Designing a minibinder against an archaeal exosome protein

Target sequence: MDVKKIGSVFTSAEIELIVHATESLDKLIDALGSTLGVRSSILTREVLTGHHGNEIILLKGGVVGDDARNLADRLMGSLSSEDILRIYRDFDLYTDNRSSFYIRISKQEMVKGRIRLSQSDAVRIRLRLAKRMHKASLEALRSALVG

Starting binder: SLRERVVAIFRRYAGDPEFRRLVYQHLPDLNVMFDEEPGEEGASVFVNLFSDEETAEAAAVAEAAGYS

Folding the sequences together gives this model.
């Protein structure tokens, strides 16, 4: 299984991100579409009042079936070789070793058209495996990263 | 331990919209992604992935807001 076909093991995907008052919501929505194929129509938003009275927006969306497969393929196919190797080496930090795979990518790089791992100010992505296949699918996923 | 208390808080309140809002507002970089459906085991995994600094910050924010 190569990286371009890795999405076949996933049945659903969830994304979420915080949009700060200084950021363009439209630019972030457009970037989700152009990098990950996420359509604006599947996104919901919740306005929250931040600690200092400023507005923040929680942007969330979920997809299933072929749309989840496509998101996973785009995500894994767009990550740099360095980031793929990081996920491979530290695989246990990206999975609950059951049914979910978790990746955080840079909002700033995404707006520039790049998909890069980030621990802060990130787009959070959860990819879910079919429950019956989760152990074998996780092992196949890890092997496919390098192969 | 502090981590055990944070795990207990997040397990107990992960489904509470007010708790989720608190986390998004005060801990926006915390390594957490709440499940929309009850019964997912994700909250304990998230807390186990917190650094010691993140664990302490999460505990302080939750306690100041009255979660225990």
């Amino acid at each position: 299984m190569d990286v371009k076909k890795i999405g076949s093991v996933f049945t659903s995907a969830e994304i979420e991100l915080i949009v700060h008052a200084t950021e363009s919501l439209d630019k972030l929505i457009d970037a989700l579409g152009s990098t990950l194929g996420v359509r604006s129509s599947i996104l919901t938003r919740e306005v929250l009042t931040g600690h200092h009275g400023n507005e923040i927006i929680l942007l969330k969306g979920g997809v299933v079936g072929d749309d989840a497969r496509n998101l996973a393929d785009r995500l894994m196919g767009s990550l740099s070789s360095e980031d793929i190797l990081r996920i491979y080496r530290d695989f246990d930090l990206y999975t609950d070793n059951r049914s979910s795979f978790y990746i955080r990518i840079s909002k700033q790089e995404m707006v520039k058209g790049r998909i890069r791992l980030s621990q802060s100010d990130a787009v959070r992505i959860r990819l879910r495996l079919a429950k019956r296949m989760h152990k074998a699918s996780l092992e196949a996923l890890r092997s496919a990263l390098v192969g | 331990s502090l981590r055990e208390r944070v795990v207990a808080i997040f397990r107990r309140y992960a489904g509470d919209p007010e708790f989720r809002r608190l986390v998004y507002q005060h801990l926006p970089d915390l390594n957490v992604m709440f499940d929309e459906e009850p019964g997912e085991e994700g909250a304990s995994v998230f807390v186990n992935l917190f650094s010691d600094e993140e664990t302490a910050e999460a505990a302080a924010v939750a306690e100041a807001a009255g979660y225990s």

All structures and effects on binding here are a prediction model's estimates, not measurements.

Q: The binder's loop residue P28 makes a backbone hydrogen bond to target R124. What does P28D do?

A: The substitution is computed to be unfavorable. D28 only grazes target I18, H20, H51 and I56, and the bond to R124 disappears, as does one between binder H26 and target H51. Proline's rigid ring may hold this loop in shape.

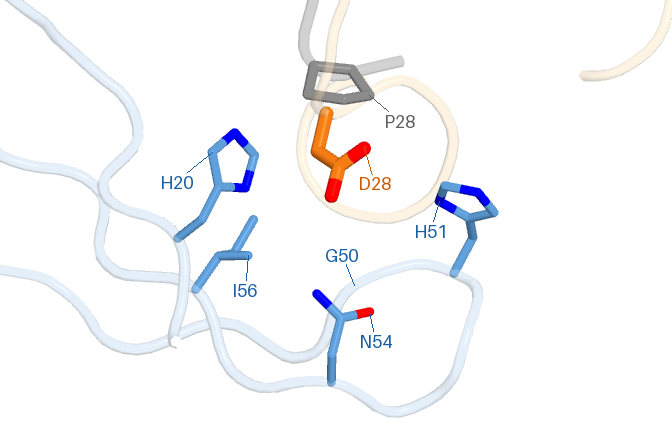
P28D near target H20, H51 and I56, with the old side chain gray, the new one orange and target residues blue. Each close-up shows one of several predicted models, with close polar atoms joined by dashes; some don't hold up in repeat predictions, and the text doesn't count them.

Q: Binder L22 and E63, in the second and third helices, make no lasting target contact. How does L22F with E63Q fare?

A: The calculation strongly disfavors this mutant and finds no reliable binding pose. Lost contacts cannot explain this, though either substitution might disturb the binder's own fold.

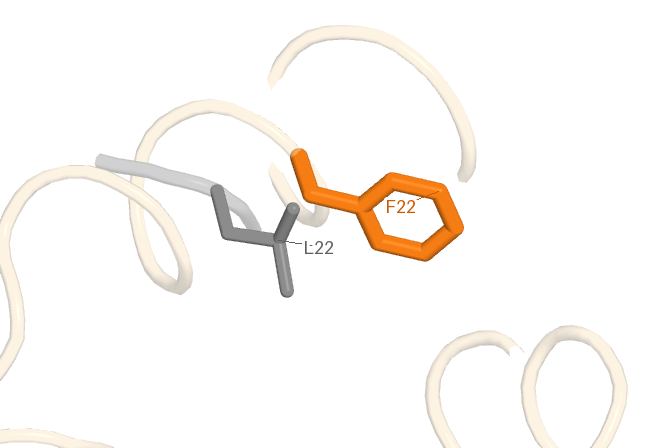
L22F, with no target residue near enough to draw.

Q: Binder F46, on the second strand, rests against target Y102, while loop residue N48 has no steady partner. What about F46Y with N48Q?

A: The pair outperforms the start in silico and becomes the running best. Y46 stays against Y102 and hydrogen-bonds to the backbone of target L93, which binder Q48 brushes and binder F50 now leans on. The added hydroxyl plausibly anchors the ring, though this mutant cannot separate the substitutions.

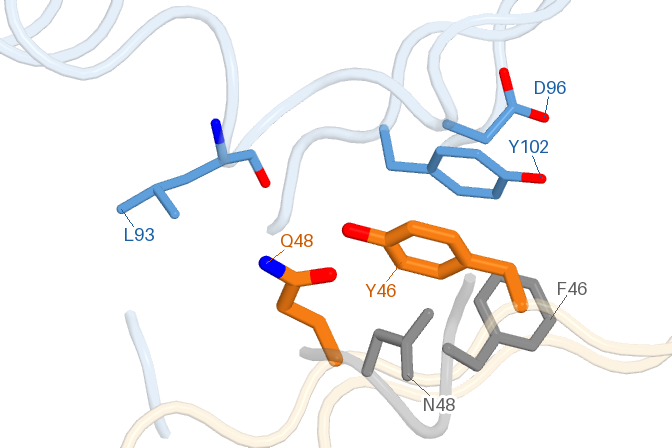
F46Y and N48Q with target L93, D96 and Y102.

Q: Binder E57, in the third helix, has no stable contact with the target. Does E57R matter?

A: The calculation is essentially indifferent, and the running best stands. R57 finds no partner either, which probably explains why reversing the charge does so little.

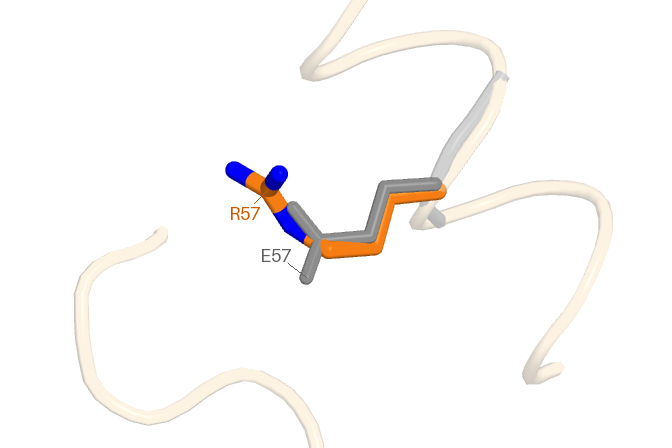
E57R, with no target residue within drawing range.

Q: Binder R21, in the second helix, lies against target L48, and loop residue E41 skims target R98. What follows from R21F with E41K?

A: This mutant is computed to be highly unfavorable, with no convincing pose. A rigid ring may fit poorly at 21, or lysine may be repelled by R98, but neither is tested alone.

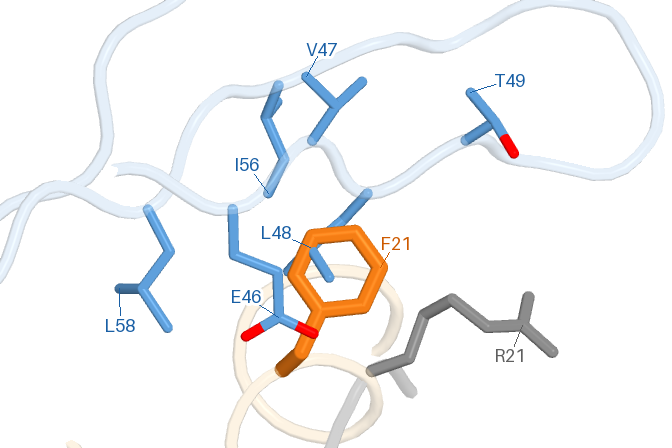
R21F, overlaid on the earlier design's pose, with target E46, L48 and L58.

Q: Binder Q25, in the second helix, hydrogen-bonds to the backbone of target N54. How does Q25H compare?

A: It performs about the same in silico and is not kept. H25 bonds to the backbone of target L48 and G50 and nestles against them and T49, N54 and I56. Extra contacts do not necessarily improve predicted binding.

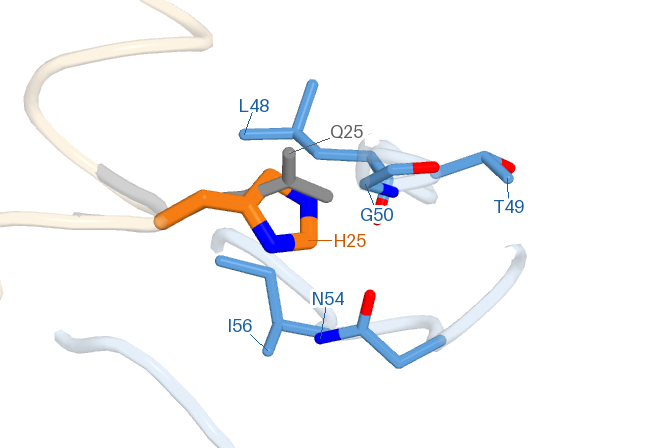
Q25H among target L48, T49, G50, N54 and I56.

Q: The binder's loop residue E36 forms a salt bridge with target K60, and E57 has no partner. What happens with E36D plus E57R?

A: The calculation favors the pair, making it the running best. Neither new residue holds a target contact, but binder M33 gains packing against target I125, and binder D35 against target R126. Since E57R alone changes little, E36D is the likelier cause, perhaps because giving up K60 lets the adjoining strand settle.

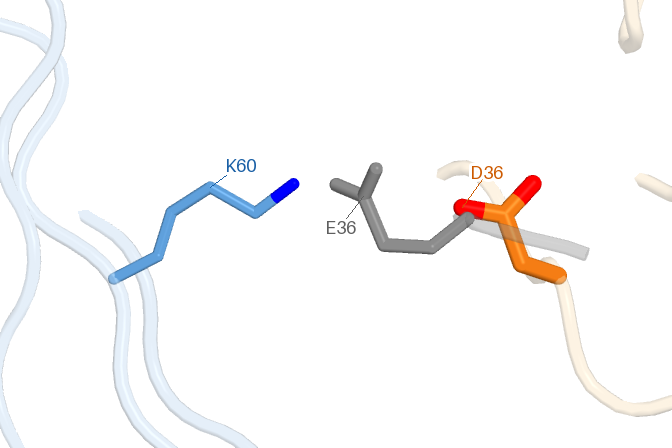
E36D beside target K60.

Q: With binder P28 still bonded through its backbone to target R124, what does P28V do?

A: It underperforms badly in silico, leaving no dependable pose. Valine is nonpolar and close to proline in size, so the ring's restraint on the backbone again seems to be what matters.

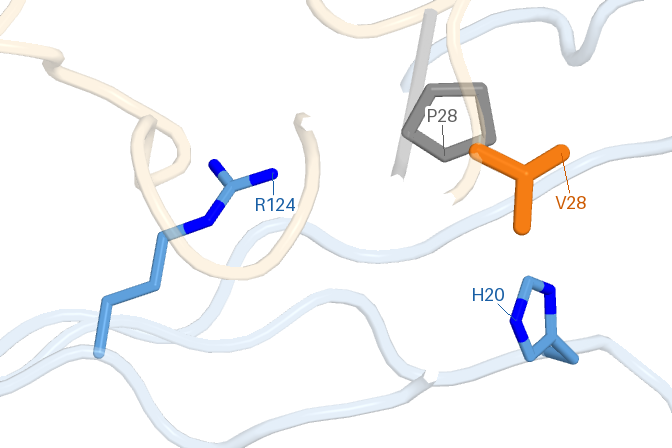
P28V, overlaid on the earlier design's pose, with target H20 and R124.

Q: Binder D35, on the first strand, lies against target R126 and pairs with the charge of target R128. How does D35F fare?

A: It is strongly disfavored by the calculation. F35 touches target E14, Y102 and R126, but its salt bridge is gone, along with binder F34's backbone bond to R126. Although binder E37 picks up a bridge to R126, this arginine-rich patch appears to need an acid at 35.

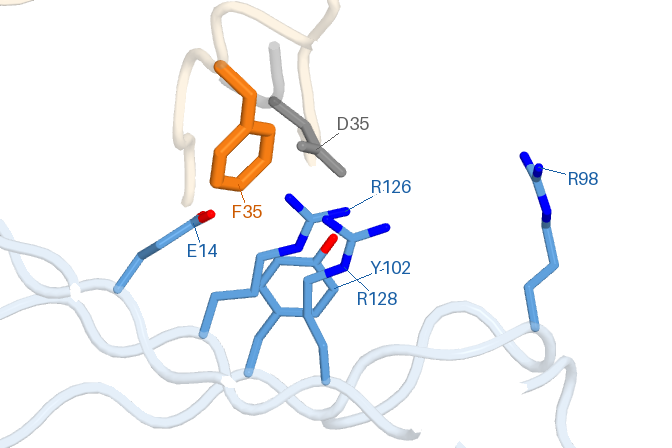
D35F with target E14, Y102, R126 and R128.

Q: Binder Q48 only brushes target L93. What does the reversion Q48N do?

A: It is computed to be roughly neutral, so Q48 stays. N48 hydrogen-bonds to the L93 backbone, and binder V32 gains a backbone bond to target R124. With either amide acceptable, F46Y probably supplied the earlier gain.

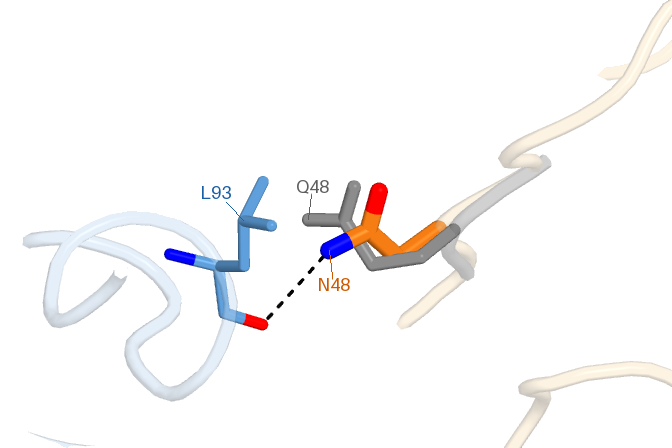
Q48N beside target L93.

Q: Binder M33, on the first strand, sits among target E14, I15, E16, Y102, R124, I125 and R126, while binder Y46 engages target L93 and Y102. What comes of M33Q with Y46R?

A: The mutant falls far behind in silico, and no trustworthy pose emerges. Replacing both nonpolar packing surfaces with more polar side chains may strip the interface's core, though the blame cannot be divided.

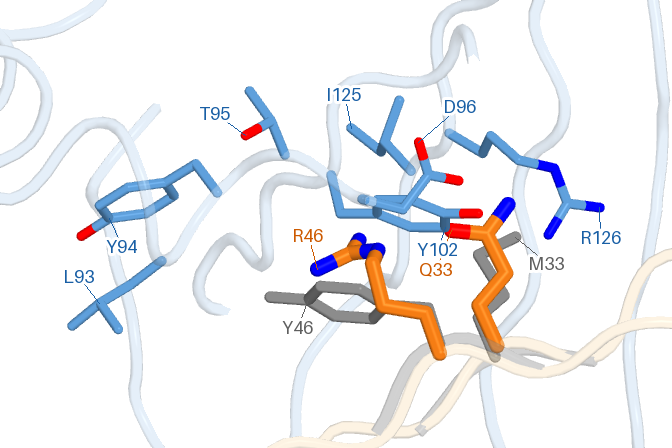
M33Q and Y46R, overlaid on the earlier design's pose, with target L93, Y102, I125 and R126.

Q: Binder M33 occupies that same site, and loop residue E37 forms salt bridges with target R128 and K131. What about M33W with E37W?

A: The pair is computed to be very unfavorable. W33 keeps methionine's partners, but W37 merely rests on target E14 and R128, and binder H26 and F34 lose their hydrogen bonds. Lost charge pairing or excess bulk could be responsible.

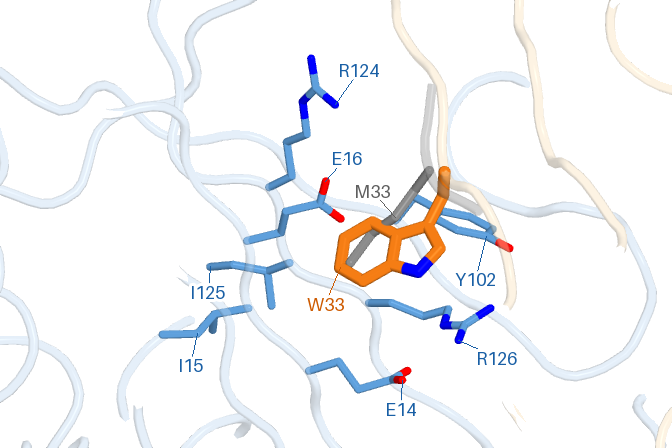
M33W with target E14, E16, Y102, R124 and R126.

Q: How does P28E affect the binder loop whose backbone meets target R124?

A: The calculation disfavors it by a wide margin. E28 keeps the backbone bond, touches target I18 and hydrogen-bonds to target H20, yet neighboring binder D29 lets go of target S120 and D121. Like the other replacements, this suggests that proline organizes the loop.

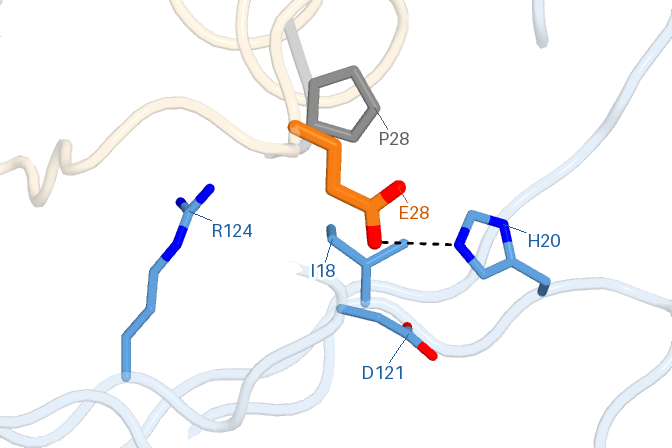
P28E with target I18, H20, D121 and R124.

Q: The binder's loop residue F50 leans on target L93. What does F50A do?

A: It outperforms the running best in silico and takes its place. A50 has no steady target contact; binder V32 gains a backbone bond to target R124, while binder H26 loses its bond to target H51. Removing the ring may let the strand seat better, but the same V32 bond brings no gain with Q48N, so the contacts explain this only partly.

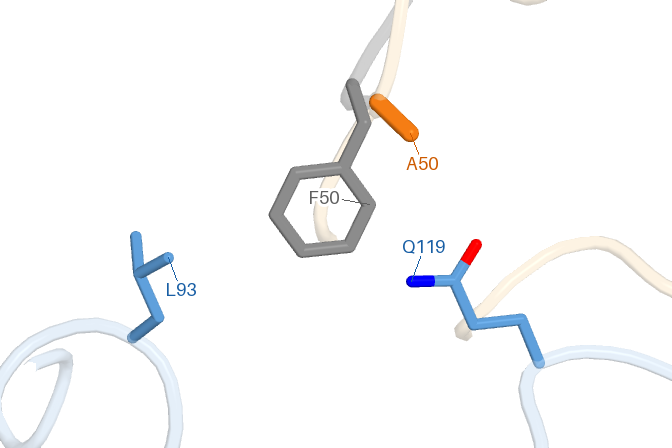
F50A near target L93 and Q119.

Q: Binder Y46 rests on target Y102 and bonds to the backbone of target L93. How does Y46I compare?

A: It is computed to be much less favorable. I46 still touches Y102 but cannot make the hydrogen bond, and binder D29 loses hold of target R104 and S120. Tyrosine's reach and hydroxyl both seem useful.

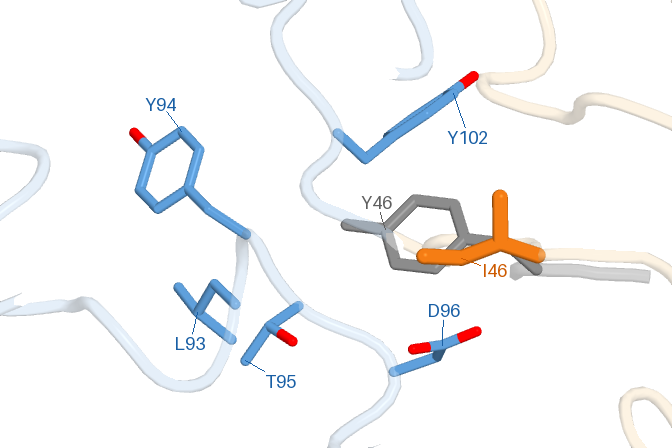
Y46I with target L93, Y94 and Y102.

Q: Binder D29 engages target R104, S120 and D121, and binder Q48 grazes target L93. What results from D29N with Q48W?

A: The mutant underperforms in silico. N29 keeps the same contacts and W48 settles against L93, but binder V32 loses its bond to target R124. Bulk near L93 may be unhelpful, as F50A suggests, though the lost charge at 29 could also matter.

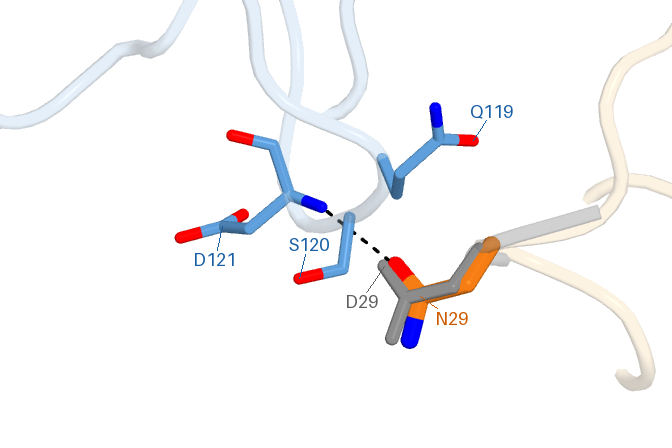
D29N with target Q119, S120 and D121.

The best design overall carries E36D, F46Y, N48Q, F50A and E57R. It is computed to be far more favorable than the start, with a confidently predicted interface.

Final binder: SLRERVVAIFRRYAGDPEFRRLVYQHLPDLNVMFDDEPGEEGASVYVQLASDEETARAAAVAEAAGYS

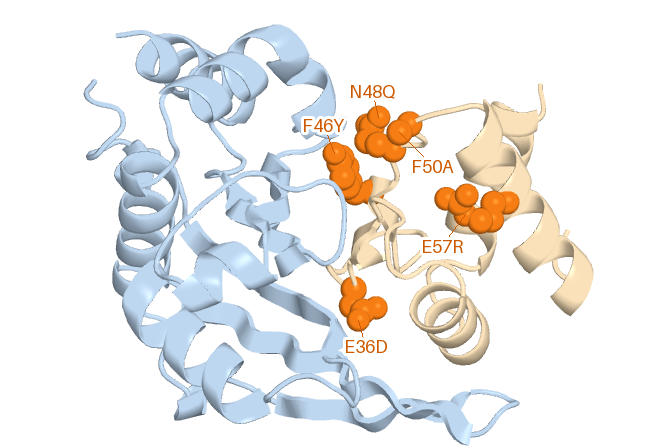
The final complex, with the target pale blue, the binder pale orange and side chains that differ from the start as orange spheres.

The predictions favor a binder whose loop and first strand, from 28 to 34, make backbone hydrogen bonds to target R104, R124 and R126, with proline at 28. They favor acids at binder 35 and probably 37, facing target R126, R128 and K131, and tyrosine at 46 to reach target Y102 and the L93 backbone. Binder M33 supplies flexible nonpolar packing and Y24 lies against target E16, I18, L48 and L58, although M33 is changed only in pairs and Y24 never.

Smaller side chains are favored at binder 50 and probably 36, even at the cost of a contact, while 25, 48 and 57 tolerate some polar alternatives. The calculations argue against replacing P28 or Y46, trading the acids by the basic patch for aromatic rings, and adding bulk simply to touch more of the target.